The starting design is a nanobody (VHH) set against an ankyrin repeat-containing protein from Musa, with CDR2 on a largely helical patch and CDR3 on a strand near the target's N-terminus. Every structure here is computed, and each reported effect rests on how the modelled interface is judged rather than on a measurement.

Target sequence: MELVPELFTPMNRELLEAARSGDTNILGTSIPDVHVTAGGNSMLHIAAKQGHTDFCKRVLDLQPLLLPLKNARGDTPLHIAARAGHHQLVNDLISTATERSAQGDDRVRSLVQMANDVRNTALHEAVQNGHEQVVDALMAKAPGVSAVANNVNGVSPLFMAVECESVPIVRRLLEAGEASCDGPNGQTALHSAVLRNHGQYINYTSM

Starting binder sequence: EVQLVESGGGVVQPGGSLRLSCVASRITLGQDIIAWYRQTPGNQRDWLATIVFDVFIFYADSVKGRFTVSRDNAKNTVYLQMNSLRPEDTALYYCRDLRGLYWGQGTLVTVSS

The predicted pose of the binder on its target:
């Protein structure tokens, strides 16, 4: 008789290797259980890090629960794809939320607003890592994403882009017209632009 | 880090209905993932349903169409509405925060004549 089991099934080597390599051949049957690593990573998390778009689509067809699933750090597969710069996969993950529900807009909003353990959304991750095409994908697919709640340090995506000196990303966020300027300890993106001597940012924001 | 308390279990006749509650403390449920499980003596816990926010709801095939999950964030409560109950639904029912790996204490449901 087994003891009370873990919430998810431990990841096995065959599934882990398939997710790392993008090998869809092992996925020819249903996946009734959710397999996770010690760090809480599902096959979708692992494949998303690698950018295996076809594998991710196949896995989501078999187990849609994986789409909003957080690992031990609070990252969804969308966080991981965004952090890694896989803009096509970001588009596909968002499209999957839309295609499977009459509540597709609400699902997309929820997915892009989900925060990991440092309160970063996928947009924060893309900005922090300088992934311009992921920023574009998120802003095109998700209304109001640039106004998403601040991370644990009170940092908006716009503030983060200014701090990282990512001019193309700052421009994209400002052109959306809804970006939060909030930063840590009551600082704003404008305060950061002044401290970093980026006058072009000041021209976009009013004093 | 979440404390979960299940309630609402009891004895019900076949075909009847029952609503279970899972009340969470120390978290805002709108950002967490809560799942319902059940267990009979000598068996593993069976996954029944998972809710993520208000809009991602997934069910096991065995309960799809009979069980419904909902959430009331103002009360920090997740509900499991169980309809058309059968004797094989007799079990100890648990809720769990999927991220935090915390178990509730469980609430017993008995479906019998």
């Amino acid at each position: 008789m087994e003891l009370v089991p873990e919430l998810f099934t431990p990841m096995n080597r065959e599934l882990l290797e398939a997710a790392r390599s993008g090998d869809t051949n092992i996925l020819g049957t249903s996946i009734p259980d959710v397999h996770v690593t010690a760090g809480g990573n599902s096959m979708l998390h692992i494949a998303a890090k690698q950018g295996h778009t076809d594998f991710c689509k196949r896995v989501l067809d078999l187990q849609p629960l994986l789409l909003p699933l957080k690992n031990a750090r609070g990252d969804t597969p969308l966080h991981i794809a965004a952090r890694a710069g896989h803009h096509q996969l970001v588009n596909d993950l968002i499209s999957t939320a839309t295609e499977r529900s009459a509540q597709g807009d609400d699902r997309v909003r929820s997915l892009v607003q989900m925060a990991n353990d440092v309160r970063n959304t996928a947009l924060h991750e893309a900005v922090q890592n300088g992934h311009e095409q992921v920023v574009d994908a998120l802003m095109a697919k998700a209304p109001g994403v640039s106004a998403v709640a601040n991370n644990v340090n009170g940092v908006s995506p716009l503030f983060m882009a200014v701090e990282c000196e990512s001019v193309p990303i700052v421009r994209r966020l400002l052109e959306a017209g809804e970006a939060s300027c909030d930063g840590p300890n009551g600082q704003t993106a404008l305060h950061s632009a002044v401290l970093r001597n980026h006058g072009q940012y000041i021209n976009y924001t009013s004093m | 880090e979440v404390q979960l308390v299940e309630s609402g279990g009891g004895v019900v006749q076949p075909g009847g209905s029952l609503r279970l509650s899972c009340v969470a403390s120390r978290i805002t449920l709108g950002q967490d993932i809560i799942a319902w499980y059940r267990q009979t003596p000598g068996n593993q816990r069976d996954w029944l349903a998972t809710i993520v926010f208000d809009v991602f709801i997934f069910y096991a095939d065995s309960v799809k169409g009979r069980f419904t999950v909902s959430r009331d964030n103002a009360k920090n409560t997740v509900y499991l509405q169980m309809n058309s109950l059968r004797p094989e639904d007799t079990a100890l029912y648990y809720c769990r925060d999927l991220r935090g790996l915390y178990w509730g204490q469980g609430t017993l449901v008995t479906v019998s004549s």

Numbering is sequential along each chain and follows no antibody scheme. In the binder's CDR2, Val52, Val55, Phe56 and Phe58 together cover target Pro64, Leu65, Pro68, Asp106 and Arg107, while Phe53 reaches target Met114. In CDR3, Arg96 and Leu98 lie against the target strand carrying Leu7 and Phe8. Each mutant is built from and compared with the reference, the best design up to that point, and its edits are all in the binder.

Relative to the starting design, leucine in place of Phe56 greatly weakens the predicted association. The phenyl ring rests against target Pro68 and Arg107, whereas the mutant cannot be placed reliably on the target. Proline rings and arginine side chains both pair well with aromatic faces, which a branched aliphatic group probably cannot imitate. The edit is dropped.

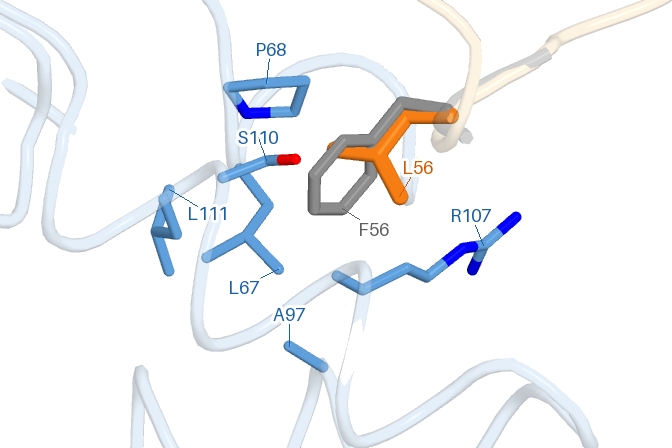
Leucine in place of Phe56, laid onto the earlier pose near target Pro68 and Arg107, with the old side chain gray, the new one orange and target residues blue. Dashes in these pictures mark polar contacts in a single prediction; a bond that most other predictions lack is treated as absent in the text.

The mutant with proline in place of Phe56, phenylalanine in place of Leu98 and glutamate in place of Arg99 shows far poorer predicted binding and has no dependable pose. It removes the ring at target Pro68, enlarges the side chain at target Leu7 and Phe8, and reverses a charge that pairs with target Asp117 while lying near Lys70. The effects cannot be separated, and none of the edits is kept.

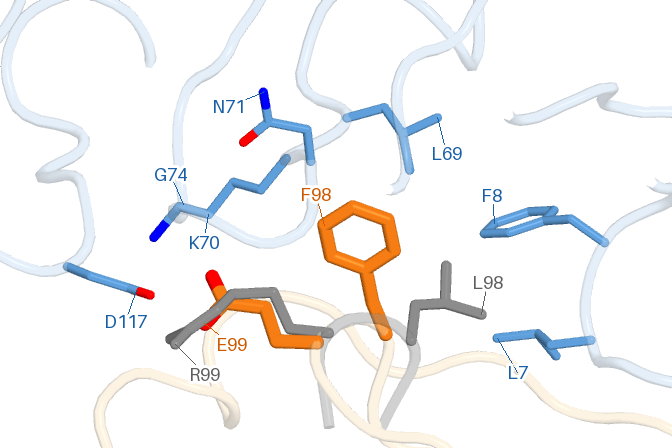
Phenylalanine in place of Leu98 and glutamate in place of Arg99, laid onto the earlier pose near target Leu7, Phe8, Lys70 and Asp117.

Asparagine in place of Leu98 produces predicted binding about equivalent to that of the reference. The polar side chain keeps the contact with target Phe8 but loses Leu7. Elsewhere, binder Arg96 and the backbone of Leu101 engage target Val4, and binder Tyr102 meets target Met1, which may offset the loss. Leu98 stays.

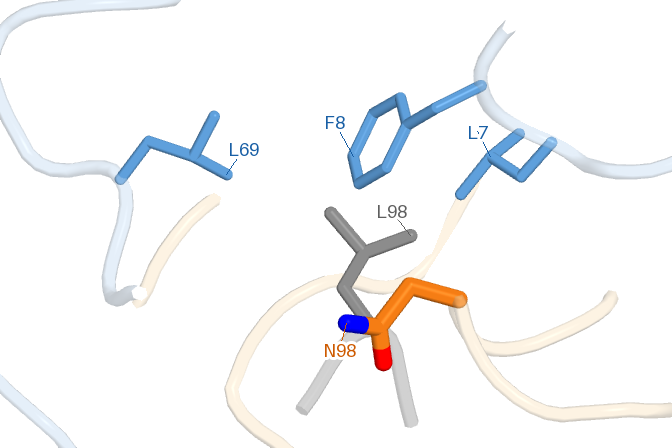
Asparagine in place of Leu98, with target Leu7, Phe8 and Leu69.

Compared with the reference, methionine in place of Phe56 sharply weakens the modelled association. The packing against target Pro68 and Arg107 gives way to an uncertain placement, and the edit is discarded. As with leucine, hydrophobic character alone appears insufficient here.

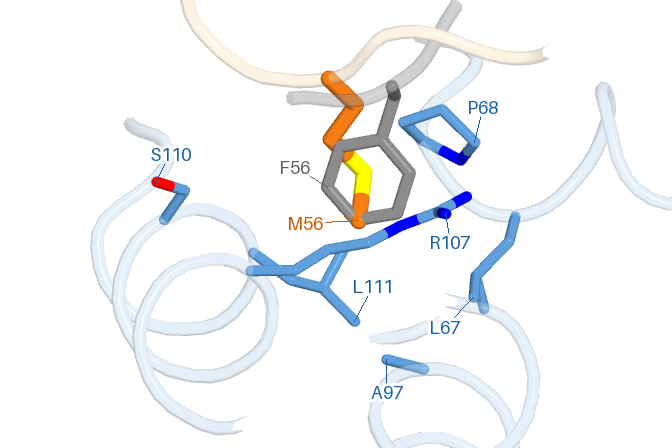
Methionine in place of Phe56, with target Leu67, Pro68, Arg107 and Leu111.

The mutant with asparagine in place of Leu101 shows better predicted binding and becomes the reference. Leu101 has no consistent target contact, and the asparagine only grazes target Glu6. The binder shifts, however, and the backbone of its Ile57 gains a hydrogen bond to target Arg107. The benefit may come from this repositioning more than from the new side chain's own contact.

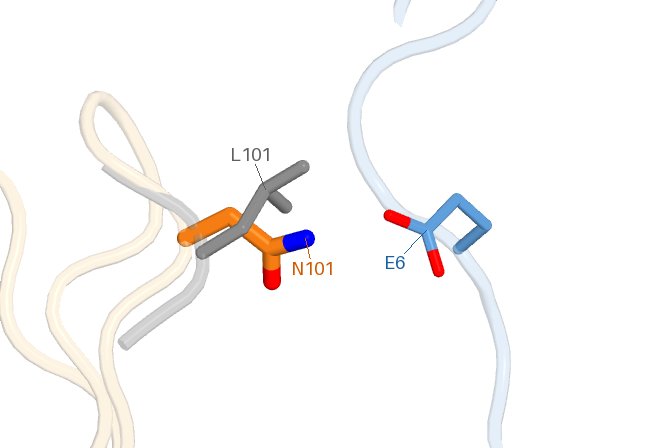
Asparagine in place of Leu101 near target Glu6, with the old binder laid onto the new pose.

Leucine in place of Phe53 produces looser predicted binding than the reference and is not retained. Both side chains lie against target Met114, so the contacts do not explain the decline.

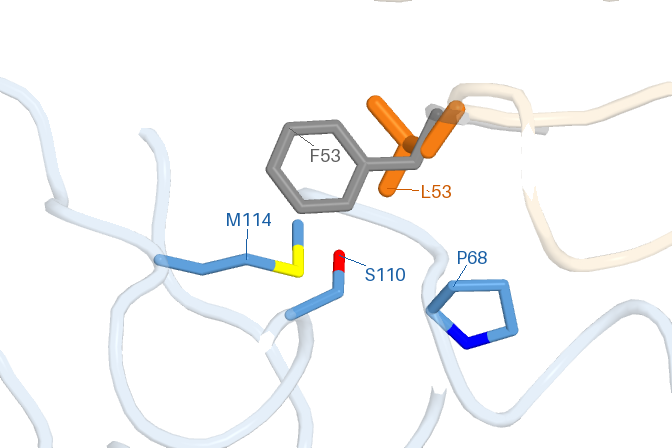
Leucine in place of Phe53, with target Pro68, Ser110 and Met114.

Relative to the reference, glycine in place of Thr50, isoleucine in place of Val52 and alanine in place of Phe53 greatly weaken the predicted association. The original residues cover target Leu65, Pro68 and Met114, while the mutant finds no well-defined position. Trimming two side chains and enlarging the one between may spoil the fit of CDR2, though no single edit can be blamed. All are dropped.

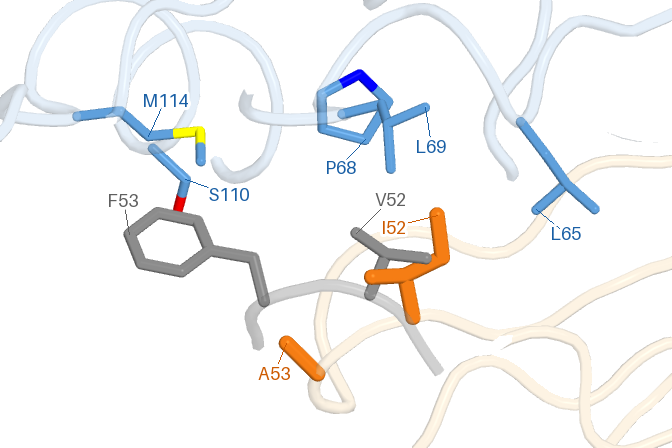
Isoleucine in place of Val52 and alanine in place of Phe53, with target Leu65, Pro68 and Met114.

The mutant with glutamate in place of Arg99 shows much poorer predicted binding and is set aside. In the current reference, the arginine hydrogen bonds to the backbone of target Lys70; with glutamate, no reliable complex emerges. An acid might seem a good match for a nearby lysine, but it cannot donate a hydrogen bond to a backbone carbonyl and may be repelled by target Asp117.

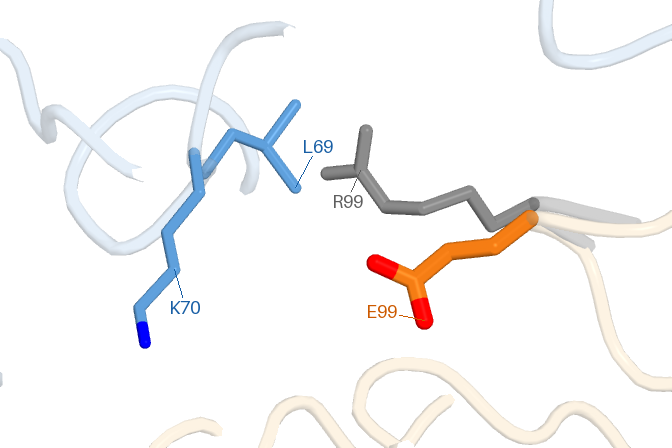
Glutamate in place of Arg99, laid onto the earlier pose near target Leu69 and Lys70.

Leucine in place of Ile33, methionine in place of Val55 and glycine in place of Phe56 together produce far looser predicted binding, with no trustworthy pose. Ile33 only brushes target Phe8 and Leu69, but Val55 engages target Asp106 and Arg107, and Phe56 contacts Pro68, Arg107 and Leu111. Losing the ring is a plausible cause, given the earlier single edits there, although it is not isolated here. The reference stands.

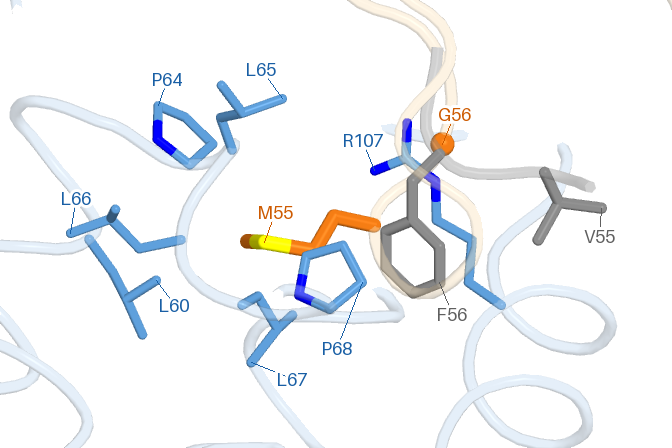
Methionine in place of Val55 and glycine in place of Phe56, laid onto the earlier pose near target Leu67, Pro68 and Arg107.

Against the reference, threonine in place of Phe53 strengthens the predicted association and is carried forward. The threonine makes only light contact with target Pro68 and Met114. Packing is also lost between binder Arg45 and target Val4, Val55 and target Asp106, and Phe56 and target Leu111, so the contacts do not account for the gain. Since leucine fares worse than phenylalanine, smaller size alone is no explanation; threonine's polarity or beta branching may suit the loop.

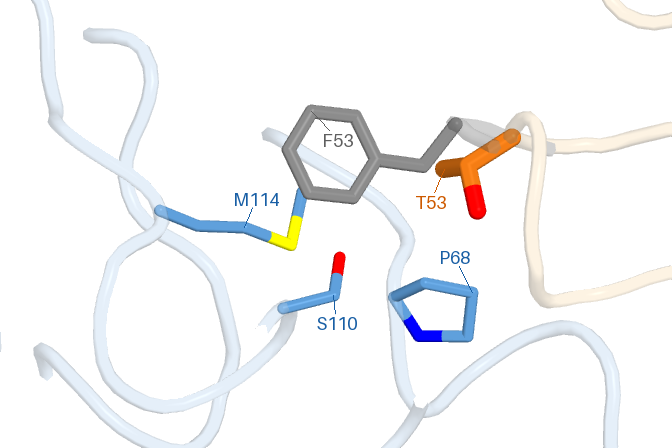
Threonine in place of Phe53, with target Pro68, Ser110 and Met114.

The mutant with histidine in place of Val55, tryptophan in place of Phe56 and lysine in place of Phe58 shows far poorer predicted binding. The new rings reach further, histidine adding target Asp106 and Ser110 and tryptophan adding Leu65 and Ala97. However, Phe58 lies against target Glu2, Pro64 and Leu65, whereas lysine only skims Leu65, and the hydrogen bond from binder Ile57 to target Arg107 disappears. These losses may outweigh the added packing, and the edits are not adopted.

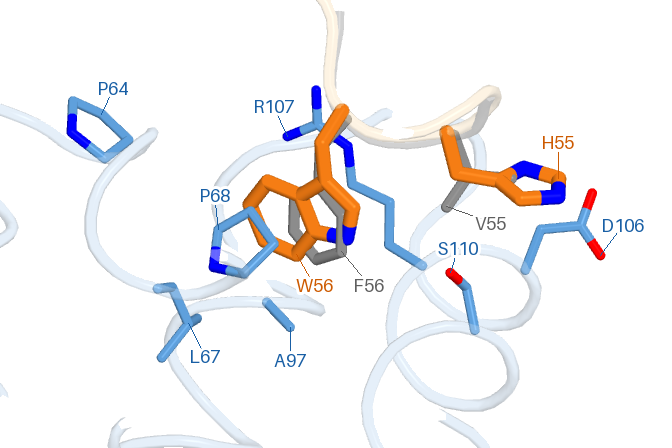
Tryptophan in place of Phe56 and histidine in place of Val55, with target Pro68, Ala97, Asp106, Arg107 and Ser110.

Leucine in place of Phe56, lysine in place of Arg96 and alanine in place of Asn101 produce much looser predicted binding and leave the placement unresolved. In the reference, Arg96 forms a salt bridge and a hydrogen bond with target Glu6, the latter to its backbone, and Asn101 rests on target Leu7. Leucine at position 56 is already damaging alone, so little can be inferred about the other edits. None is kept.

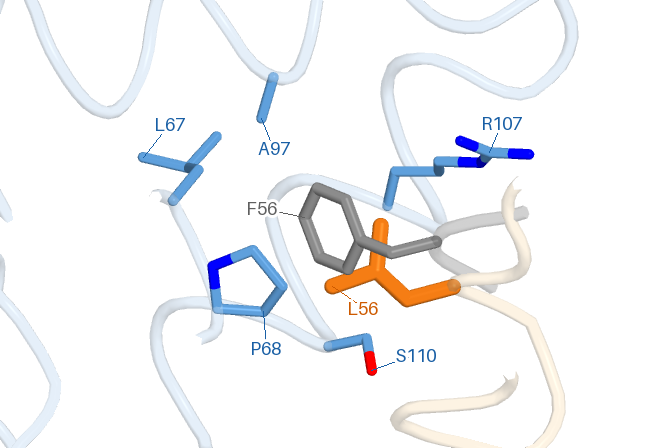
Leucine in place of Phe56, with target Leu67, Pro68 and Arg107.

Relative to the reference, aspartate in place of Ile33, valine in place of Ile57 and serine in place of Asn101 weaken the predicted association. The pose shifts, and aspartate leaves target Phe8 for a marginal contact with Leu69 and Lys70. Position 57 loses its hydrogen bond to target Arg107, and position 101 loses target Leu7. New contacts, including a hydrogen bond from binder Thr53 to target Ser110, apparently do not compensate, and the mutant is discarded.

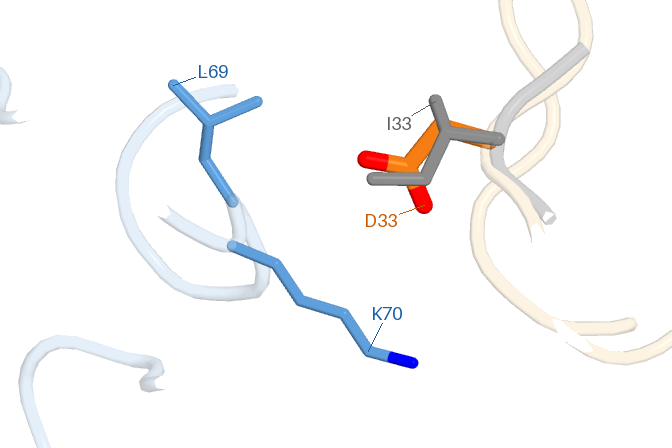
Aspartate in place of Ile33 near target Leu69 and Lys70, with the old binder laid onto the new pose.

The mutant with arginine in place of Asp32, valine in place of Ile33 and methionine in place of Arg99 shows better predicted binding, and all three edits enter the reference. Position 32 has no lasting target contact before or after. Valine and methionine lie against target Phe8, as their predecessors do, and binder Leu98 gains a backbone-to-backbone hydrogen bond with that residue. Nonpolar surroundings may help seat the target's ring, but no edit can be credited individually.

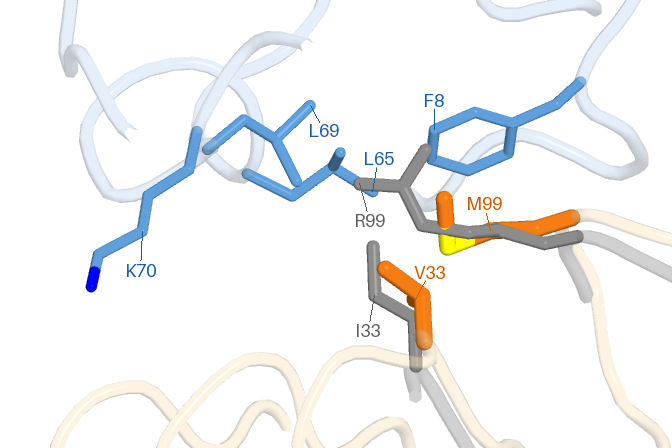
Valine in place of Ile33 and methionine in place of Arg99, with target Phe8, Leu69 and Lys70.

Isoleucine in place of Val52 and leucine in place of both Ile57 and Phe58 produce far looser predicted binding and are dropped. Isoleucine adds target Leu65 to the existing Pro68 contact. Position 57, however, trades its hydrogen bond to target Arg107 for a faint contact, and position 58 leaves target Pro64 and Leu65, merely brushing Leu3. The same two positions lose their hold in the mutant carrying Lys58, which suggests that this stretch matters without showing which loss dominates.

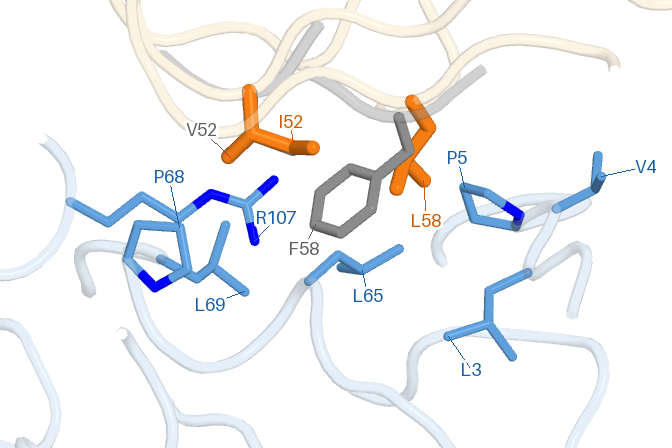
Leucine in place of Phe58 and isoleucine in place of Val52, with target Leu3, Leu65, Pro68 and Arg107.

Compared with the reference, tyrosine in place of Asn101 weakens the modelled association. Asparagine sits against target Leu7, while tyrosine meets Pro5 and Phe8 and hydrogen bonds to the Phe8 backbone. The binder shifts, separating its Val33 from target Phe8, Trp47 from target Val4 and Arg96 from the target Glu6 backbone. The ring seems to win local contacts at its neighbours' expense, and Asn101 stays.

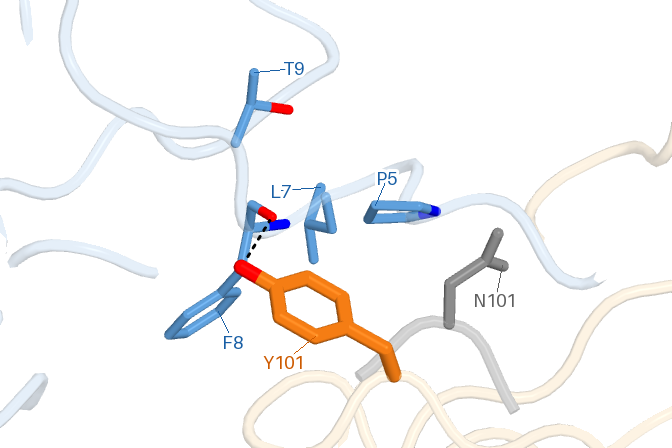
Tyrosine in place of Asn101, with target Pro5, Leu7 and Phe8.

The mutant with phenylalanine in place of Leu98 shows poorer predicted binding and is not retained. Leucine both contacts target Phe8 and pairs with its backbone, whereas phenylalanine lies against target Val34 in a shifted pose. Binder Val33, Trp47 and Arg96 lose the same contacts as with Tyr101, despite new packing on target Leu7 and Leu69. The ring is probably too bulky to preserve the backbone pairing.

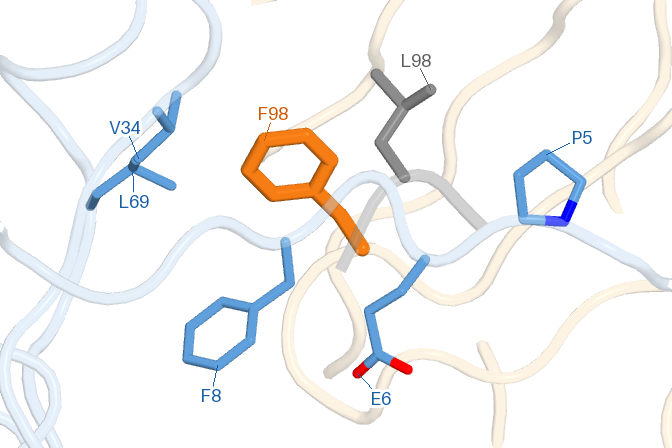
Phenylalanine in place of Leu98, with target Glu6, Phe8, Val34 and Leu69.

The best design overall differs from the start by Arg32, Val33, Thr53, Met99 and Asn101. Its predicted binding is far better, and its interface is modelled with confidence.

Final binder sequence: EVQLVESGGGVVQPGGSLRLSCVASRITLGQRVIAWYRQTPGNQRDWLATIVTDVFIFYADSVKGRFTVSRDNAKNTVYLQMNSLRPEDTALYYCRDLMGNYWGQGTLVTVSS

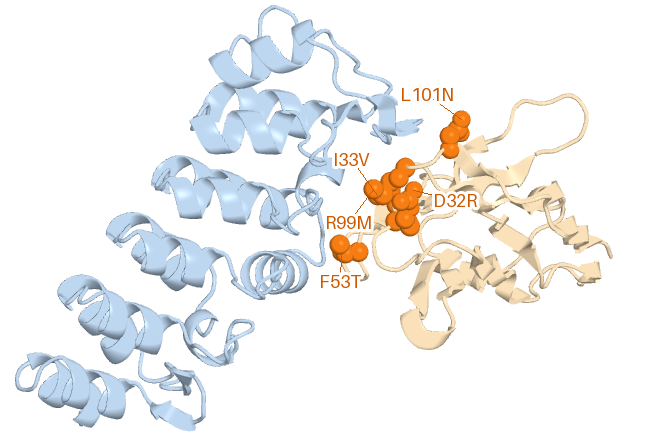
The whole final complex, with the target pale blue, the binder pale orange and the side chains that differ from the start as orange spheres.

The predictions favor a binder that holds two parts of this target together. At the helical patch, they favor phenylalanine at binder position 56 against target Leu67, Pro68 and Arg107, where both leucine and methionine are costly. Phe58 on target Pro64 and Leu65 also appears useful, although it is only ever changed alongside other residues. Compact Val52 and Thr53 flank target Pro68, with threonine preferred over phenylalanine or leucine at position 53, and the backbones of Val55 and Ile57 hydrogen bond to target Arg107.

At the N-terminal strand, the predictions favor moderately sized nonpolar side chains around target Phe8, supplied as a group by binder Val33, Leu98 and Met99, with backbone pairing from position 98. Asparagine is tolerated at that position in the starting design. Binder Asn101 on target Leu7, Arg96 at the Glu6 backbone and Trp47 on Val4 complete this side. The predictions disfavor glutamate at position 99, aromatic rings at positions 98 and 101, and extra packing that comes at the cost of the hydrogen bonds to target Arg107 or the strand.